Designing an antibody Fv against UPF0297 protein CHY_0540

The target was UPF0297 protein CHY_0540 from Carboxydothermus hydrogenoformans.

Target sequence (residues written without a prefix): MGEDMEKTMRFGFDKEKNTKHKALLLTIYEALQEKGYNPINQLVGYLLSGDPAYITSHKNARNLIRKIERDELLEELLKVYLERE

Starting Fv (heavy chain H: and light chain L:, each numbered sequentially): VH: EVQLVESGGGLVQPGGSLRLSCAASGFTIDDSEMNWVRQAPGKGLEWVGEIENNPKDGTTHYAESVKGRFTISRDDSKNSLYLQMNSLKTEDTAVYYCARQEIEVDESGDDVEYLDPWGQGTTVTVSS VL: DIVMTQTPLSLSVTPGQPASISCKSSQSVQDIFGVTFLNWVLQKPGQSPQRLIYEVSNRDSGVPDRFSGSGSGTDFTLKISRVEAEDVGVYYCMQDFAGFTFGQGTKLEIK

Computed backbone of the complex, before any changes:
């Protein structure tokens, strides 16, 4: 996960021109993983509900997720998915 | 009023077990991160472990000194937190507190977390 | 686990004199925005701990301005500019970035 994920982040960062969400999401993902959650399940729970309790307080991740507008994040994810070739 | 009351402390021999309880009132325990902290006689505070709040079952985490021997659980129907202590050692002798992780919002809108309230403590003595 | 190391473990201070307590964390307690999760708490005799300082230098509500916190990186300091009789107790540094961990405590006494 380390080097391959770092490469993917840098490539996505340059391609998307929107980097504020990627670094925050990776930090939150790692905090959730360190606390033994499935990070994707917790992030999906947050996105569907808006309840920040899905996100661990570990390493301040709960506050970090509050800095991301859910609709902006969803829009970014859809653009990345639909524009990928 | 928000309040926590511990119980279940006592005298136990090394290798024994005890179960501590922490009853909460004035708030719902499953909405909060809950912690156990202990204080050995004449010593400082030592964090023991936590259970996180989470809509899909919060995870538990422990200090290295108790990992594998202590288990934190909660019973939402009784609004109570528990600490199951197994394979007790003389080093586990302490007053045990439960504490809620309270959230305040700072001037920037960020959550600032700290332990409040604390219970009154229950004493565990592990002695031959 | 993040280990918090406090010095000194005991202070005996003449009323009106300053006091200083040092704390070192074994690793960073700072998030990606630069917020540092270092706190100072006081446990007065017979009481539960109360927070004095959060995020290195912010005084909690009702804490006198003779208390000040400072530091950067992994090195932090609590200062009391003029110790008063009511300041007696045990002072802990504590991090709440990754779980909670406390320093060993510094017992403050009046001479």
């Amino acid at each position: 996960m380390g080097e391959d994920m770092e490469k993917t982040m840098r490539f996505g960062f340059d391609k998307e021109k929107n980097t504020k969400h990627k670094a925050l999401l990776l930090t939150i993902y790692e905090a959730l993983q360190e606390k033994g959650y499935n990070p994707i399940n917790q992030l999906v729970g947050y996105l569907l509900s808006g309840d920040p309790a899905y996100i661990t307080s570990h390493k301040n991740a709960r506050n970090l997720i509050r800095k991301i507008e859910r609709d902006e994040l969803l829009e970014e994810l859809l653009k990345v998915y639909l524009e990928r070739e | 009023e928000v309040q926590l009351v511990e119980s279940g402390g006592g005298l136990v021999q090394p290798g024994g077990s005890l179960r501590l309880s922490c009853a909460a009132s004035g708030f719902t325990i499953d909405d909060s991160e809950m912690n156990w902290v202990r204080q050995a006689p004449g010593k400082g505070l030592e964090w023991v472990g936590e259970i996180e709040n989470n809509p899909k079952d919060g995870t538990t985490h422990y200090a290295e000194s108790v990992k594998g021997r202590f288990t934190i659980s909660r019973d939402d129907s009784k609004n109570s937190l528990y600490l199951q202590m197994n394979s007790l050692k003389t080093e586990d002798t302490a007053v045990y507190y439960c504490a809620r992780q309270e959230i305040e919002v700072d001037e920037s809108g960020d959550d600032v977390e700290y332990l409040d309230p604390w219970g009154q403590g229950t004493t565990v003595t592990v002695s031959s | 686990d993040i280990v918090m190391t406090q010095t000194p473990l005991s202070l005996s201070v003449t009323p009106g004199q300053p006091a200083s307590i040092s704390c070192k964390s074994s690793q960073s307690v700072q998030d990606i925005f630069g917020v540092t999760f270092l706190n100072w708490v006081l446990q007065k005799p017979g009481q539960s701990p109360q927070r004095l300082i959060y995020e290195v230098s912010n005084r909690d509500s009702g804490v006198p301005d003779r208390f000040s916190g400072s530091g950067s990186g992994t090195d932090f300091t609590l200062k009391i500019s003029r110790v008063e009789a009511e300041d007696v107790g045990v002072y802990y540094c504590m991090q709440d970035f990754a779980g909670f961990t406390f320093g060993q405590g510094t017992k403050l006494e009046i001479k």

All structures and binding changes described here were computed predictions, not measurements.

Trial 1 combined H:E52Y, H:D57L and L:A98Y, and predicted binding was weaker than that of the starting design. H:Y52 kept the glutamate's hydrogen bond to target T56, but lost the one to Y37 and the packing against K35. Nearby, H:N54 let go of target Y37 and Q42, so the larger ring may have disturbed CDR-H2. H:L57 made no lasting contact, while L:Y98 added packing against target H58. The starting design remained the current lead.

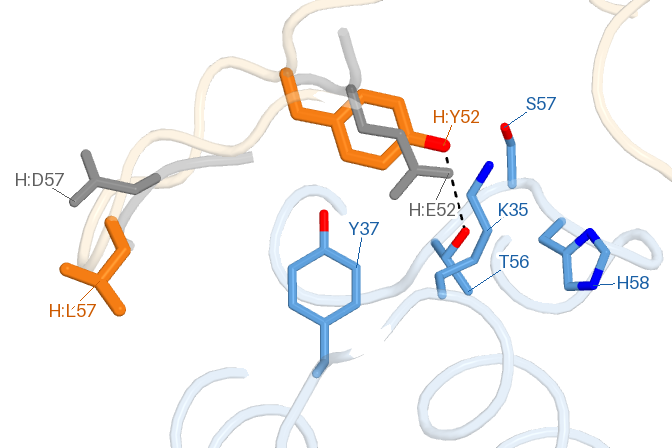
H:E52Y and H:D57L near target K35, Y37 and T56, with old side chains gray, new ones orange and target residues blue. In every panel, a dashed line is a polar contact in that particular model; the text follows the consensus of the predictions, so the two can differ.

Trial 2 introduced H:K56L, L:F37L and L:F97Y, and the prediction was a gain in binding. Each position kept its partner: H:L56 lay against target Y54, L:L37 against N60, and L:Y97 against K59, with its backbone hydrogen bond intact. L:D31 gained packing against target N60, perhaps because the smaller L:L37 left it room. All three mutations were carried forward.

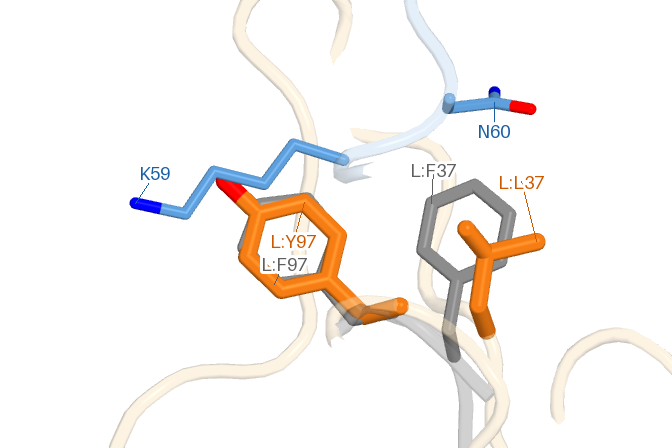
L:F97Y and L:F37L beside target K59 and N60.

In trial 3, adding H:P55A, H:I103L and H:V105K to the current lead produced a predicted loss in binding. H:A55 still lay against target A53 and Y54 and gained a backbone hydrogen bond to Q42, but H:E52 lost its bonds to Y37 and T56. H:L103 stayed peripheral. H:K105 replaced an unengaged valine with a positive charge near target R66, making repulsion a plausible cause. The set was dropped.

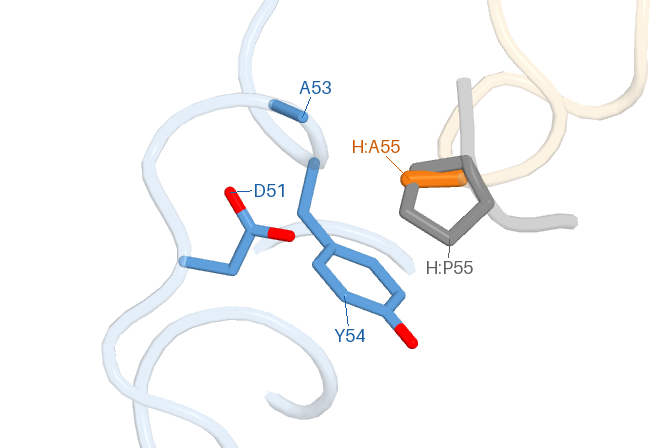
H:P55A beside target D51, A53 and Y54.

Trial 4's mutation, L:Y97W, was neutral for modelled binding. Tryptophan preserved both the packing against target K59 and the backbone-to-backbone hydrogen bond, which needs no particular side chain. The larger ring apparently offered nothing extra, and tyrosine stayed.

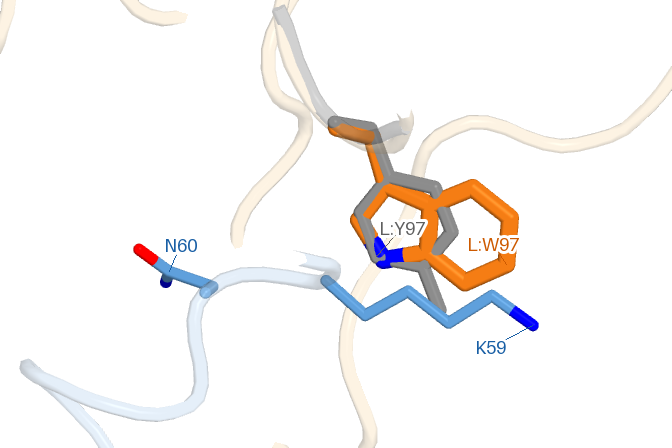
L:Y97W beside target K59 and N60.

With H:Y114L, L:V35I and L:L37M in trial 5, predicted affinity decreased. Neither H:L114 nor L:I35 held a stable contact, and L:M37 met target N60 as leucine had. Elsewhere, the salt bridge from H:D110 to target K67 disappeared, as did H:D111's backbone bond to N63 and L:D31's packing against N60. The cost may therefore have been indirect, and none of the mutations was kept.

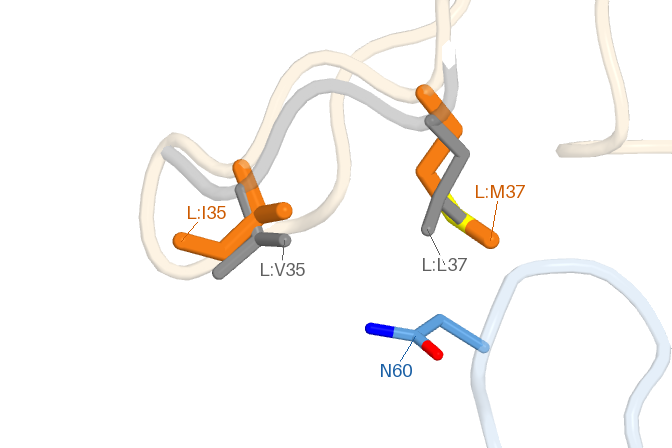
L:L37M and L:V35I near target N60.

Trial 6 tested H:D57I, L:F33W and L:A98Q, and the computed outcome was essentially no change. L:W33 retained target L24 and K67 but not L64, L:Q98 settled against H58, and H:I57 only grazed Y37, like the aspartate before it. New packing elsewhere may have offset the loss of H:D110's salt bridge to target K67. The current lead stood.

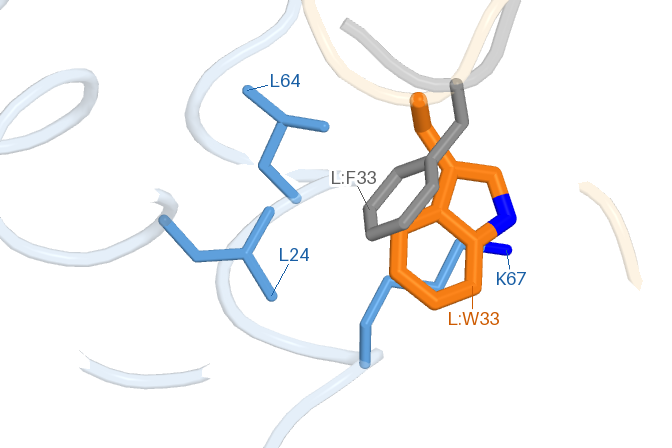
L:F33W beside target L24, L64 and K67.

Trial 7 made the single reversion L:L37F, which was predicted to bind more weakly than the current lead. Both side chains touched target N60, but with phenylalanine, L:D31 no longer packed there. This suggested that leucine had contributed to the gain in trial 2 by letting both CDR-L1 residues fit around the asparagine. Leucine was retained.

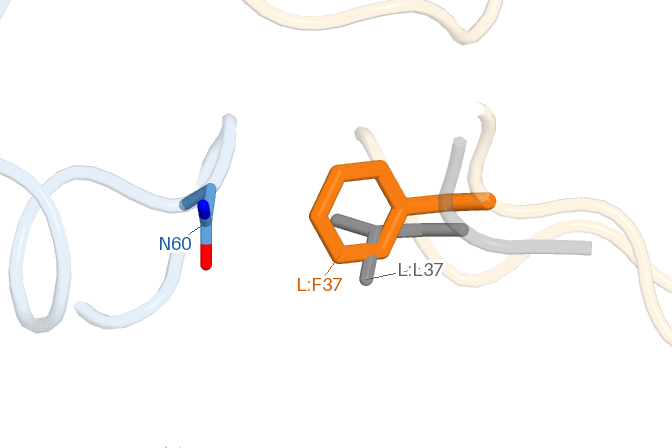
L:L37F beside target N60.

For H:P55A, H:Q101Y and H:I103L in trial 8, the prediction was a slight gain. H:Y101 rested against target S57, which glutamine had only brushed, while H:L103 remained marginal. CDR-H2 traded contacts: H:A55 bonded through its backbone to target Q42, H:N53 bonded to the backbone of A53, and H:L56 spread onto Y37 and Q42, while H:E52 lost its bonds to Y37 and T56. Trial 3 had shared H:P55A and H:I103L, so the difference presumably lay in adding H:Y101, omitting H:K105, or both. This variant became the current lead.

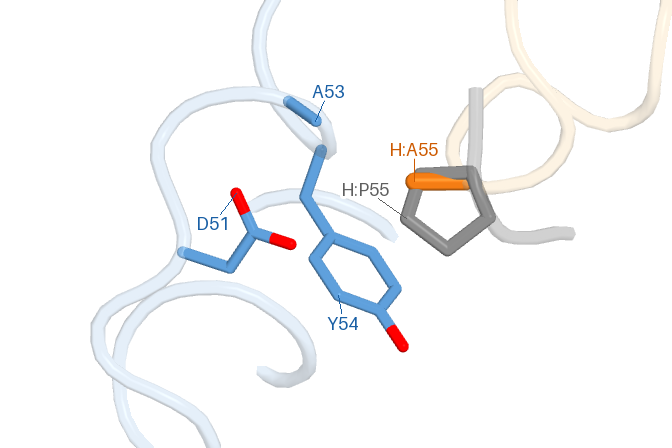
H:P55A beside target D51, A53 and Y54.

In trial 9, H:E113L, L:D31E and L:L37Q produced no net change in predicted binding. H:L113 gave up a salt bridge to target R62 and lay against S57 instead, while H:L103 gained packing against P52, R62 and N63, possibly in compensation. L:E31 and L:Q37 both kept hold of target N60, though L:E31 lost L64. The mutations were not adopted.

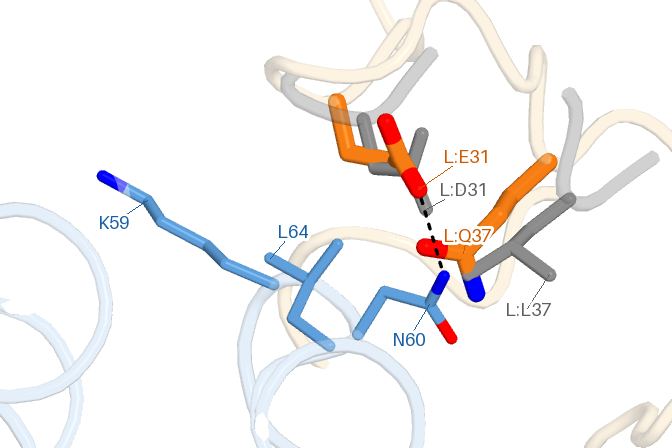
L:D31E and L:L37Q near target K59, N60 and L64.

Trial 10's H:T59R was neutral for computed binding. Arginine kept threonine's packing against target Y37 and added a hydrogen bond to the backbone of G36, while H:L56 lost Q42. A new bond from a long, flexible side chain may barely repay the cost of ordering it. Threonine stayed.

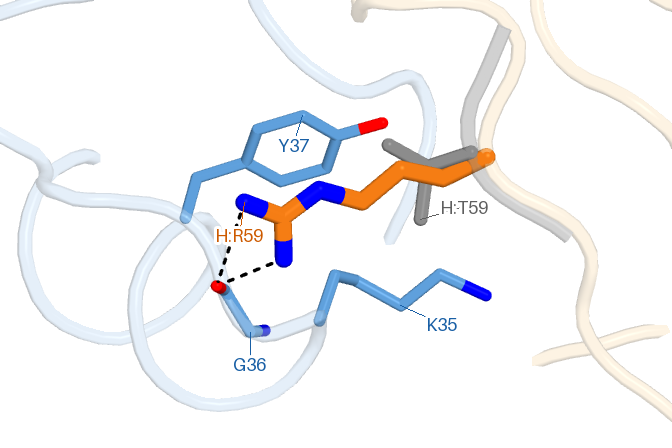
H:T59R beside target K35, G36 and Y37.

With H:A55P, L:Q30E and L:L37M in trial 11, expected affinity decreased. H:P55 and L:M37 kept the existing contacts, and L:E30 stayed off the target. However, H:N53 lost its bond to target A53 and H:L56 its packing against Q42. Proline may have constrained the loop, though methionine had also appeared in the unfavorable trial 5. The set was discarded.

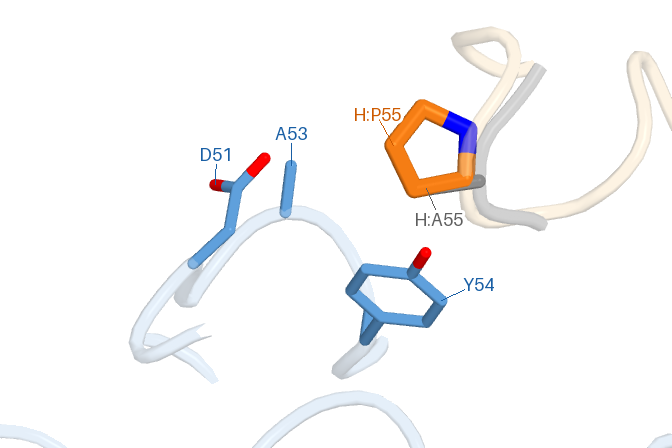
H:A55P beside target D51, A53 and Y54.

Trial 12 tested L:D31V, and the modelled outcome was no real change. Valine lost the hydrogen bond to target N60 but still packed against N60 and L64, suggesting that this bond was dispensable when the space stayed filled. The current lead kept aspartate.

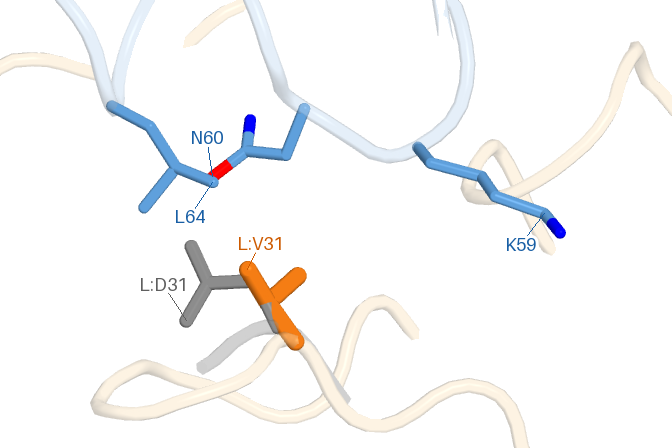
L:D31V near target K59, N60 and L64.

Trial 13 combined H:E113L, L:I32E and L:L37Q, and predicted binding was weaker than the current lead's. H:L113 again exchanged target R62 for S57, and L:Q37 added a bond to the backbone of N60. Both mutations had been tolerated in trial 9, which pointed to L:I32E. Isoleucine had covered target L24 and L64, whereas glutamate left them for T27, and neighboring L:F33 lost K67. A charge probably suited this hydrophobic patch poorly, and the variant was dropped.

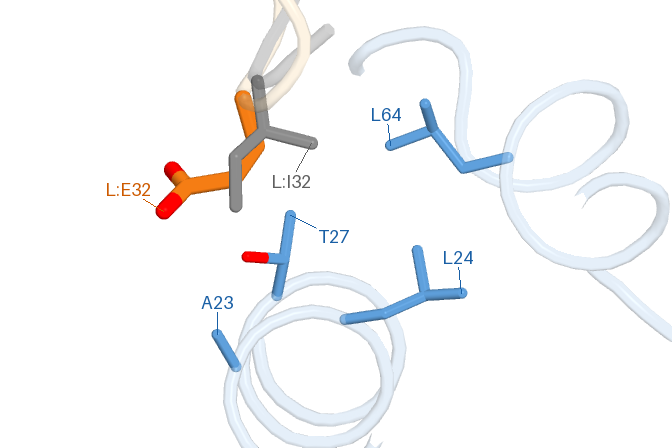
L:I32E near target A23, L24, T27 and L64.

For H:E33S, H:N53W and H:L56V in trial 14, the prediction was about the same binding. H:S33 lost the hydrogen bond to target S57, and H:W53 replaced a bond to A53 with packing. H:L56 had spanned target Y37, Q42, Y54, I55 and T56, but the shorter valine reached only Y54. H:E52 regained its bonds to target Y37 and T56, which may have balanced these losses. Nothing was carried forward.

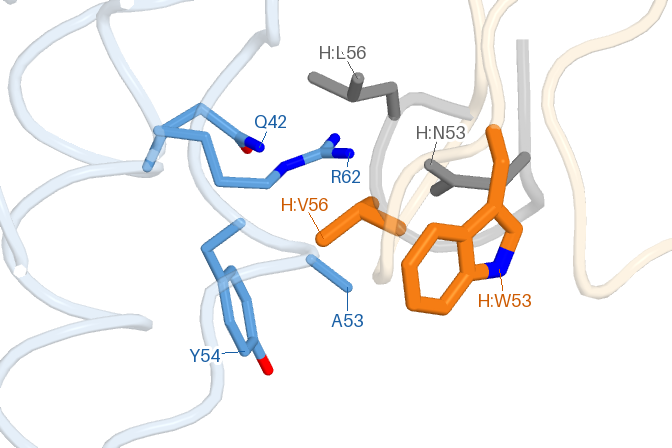
H:L56V and H:N53W near target Q42, A53 and Y54, with the old binder laid onto the new pose.

In trial 15, H:N53L, H:L56P and H:L103I produced a loss in computed binding. H:L53 touched target A53 without a hydrogen bond, H:P56 scarcely reached Y54, and H:I103 stayed peripheral. H:E52 recovered its bonds as in trial 14, but H:A55 now lost its packing against target A53 as well as its bond to Q42. Proline may have bent the loop tip away, although its effect was not isolated. The current lead was kept.

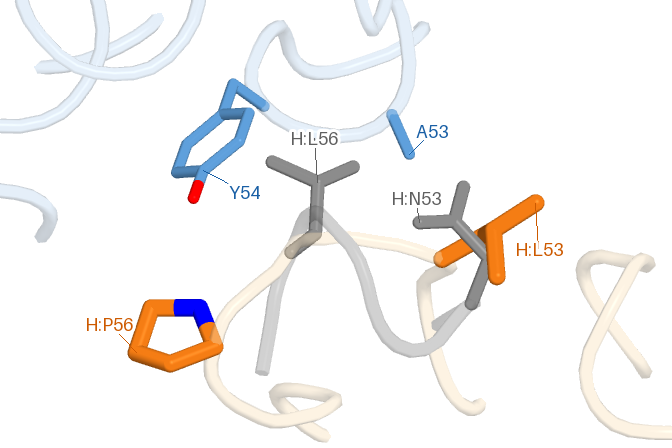
H:L56P and H:N53L near target A53 and Y54, with the old binder laid onto the new pose.

Trial 16's mutations, H:A55V, L:I32L and L:Y97F, hurt predicted binding. All three positions kept their own contacts, but H:N53 lost its bond to target A53, and H:L56 came off Y54 and I55. The branched valine may have displaced its neighbors, though the light-chain mutations could also have contributed. None was retained.

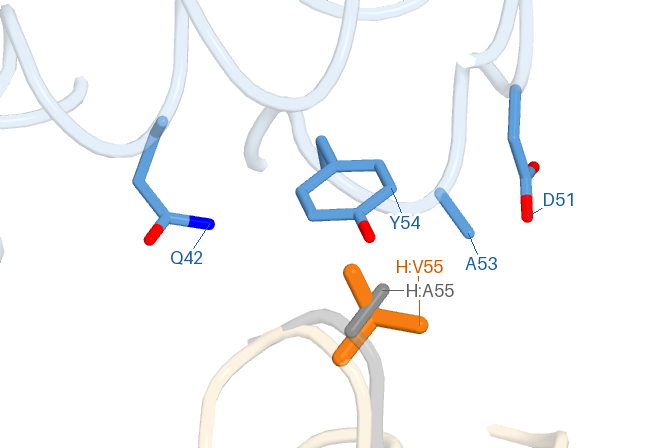
H:A55V beside target Q42, A53 and Y54.

With L:V35I, L:L37F and L:Y97W in trial 17, modelled affinity decreased. L:I35 made no stable contact, L:F37 still met target N60, and L:W97 reached N60 as well as K59. Both L:D31 and L:I32 lost target L64. As in trial 7, extra bulk around N60 may have shifted CDR-L1, and the set was dropped.

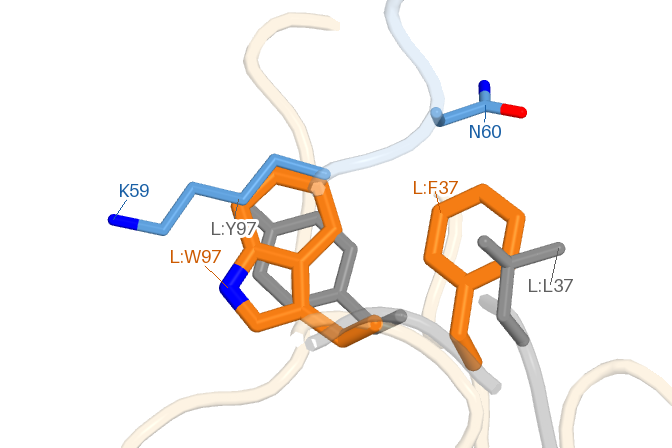
L:Y97W and L:L37F beside target K59 and N60.

Trial 18 tested L:F33W alone, and the predicted outcome was a slight improvement. As in trial 6, tryptophan lay against target L24 and K67 and gave up L64, so the contacts did not explain the gain. The mutation was kept.

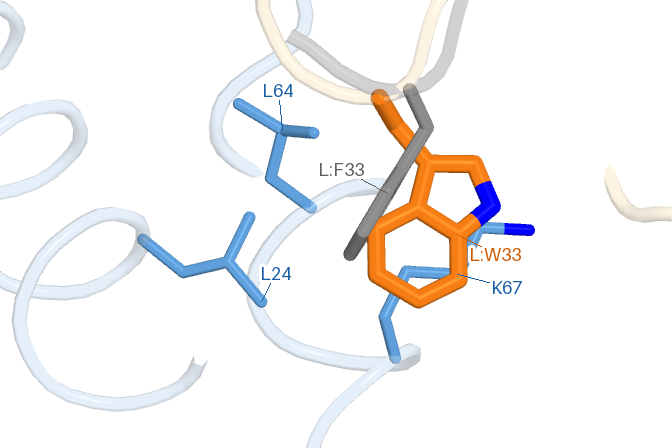
L:F33W beside target L24, L64 and K67.

The best design was that of trial 18, carrying H:P55A, H:K56L, H:Q101Y, H:I103L, L:F33W, L:F37L and L:F97Y. Its predicted binding was far better than that of the starting Fv, and its interface was modelled with confidence.

Final sequence: VH: EVQLVESGGGLVQPGGSLRLSCAASGFTIDDSEMNWVRQAPGKGLEWVGEIENNALDGTTHYAESVKGRFTISRDDSKNSLYLQMNSLKTEDTAVYYCARYELEVDESGDDVEYLDPWGQGTTVTVSS VL: DIVMTQTPLSLSVTPGQPASISCKSSQSVQDIWGVTLLNWVLQKPGQSPQRLIYEVSNRDSGVPDRFSGSGSGTDFTLKISRVEAEDVGVYYCMQDYAGFTFGQGTKLEIK

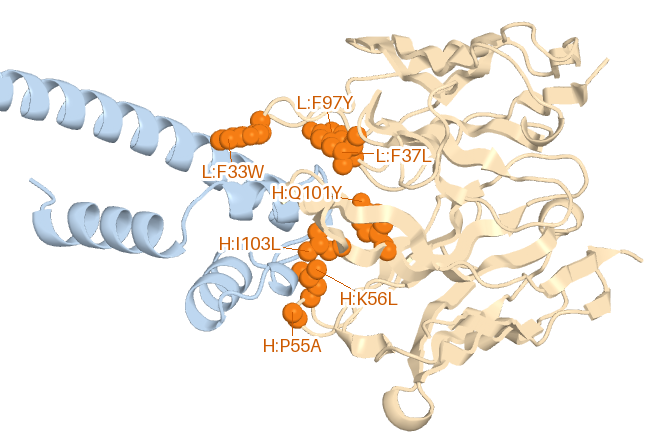
The final complex, with the target pale blue, the binder pale orange and side chains that differ from the start as orange spheres.

In the light chain, the predictions favored hydrophobic L:I32 and aromatic L:W33 over the helical patch formed by target A23, L24, L64 and K67. Beside target N60, they preferred leucine to phenylalanine at L:37, while L:31 accepted aspartate or valine. An aromatic residue at L:97 lay against target K59 and bonded to it backbone to backbone, with tyrosine and tryptophan about equal.

In the heavy chain, the favored arrangement was a small H:A55 against target A53 and Y54, H:L56 reaching across Y37, Q42 and Y54 to T56, and H:Y101 against S57, although none of these was tested alone. Acidic H:E50, H:E113 and H:D111 paired with target K35, R62 and R66, respectively. The predictions argued most directly against phenylalanine at L:37. Combined mutations also suggested avoiding a charge at L:32, a positive residue near target R66, tyrosine at H:52 and proline at H:56.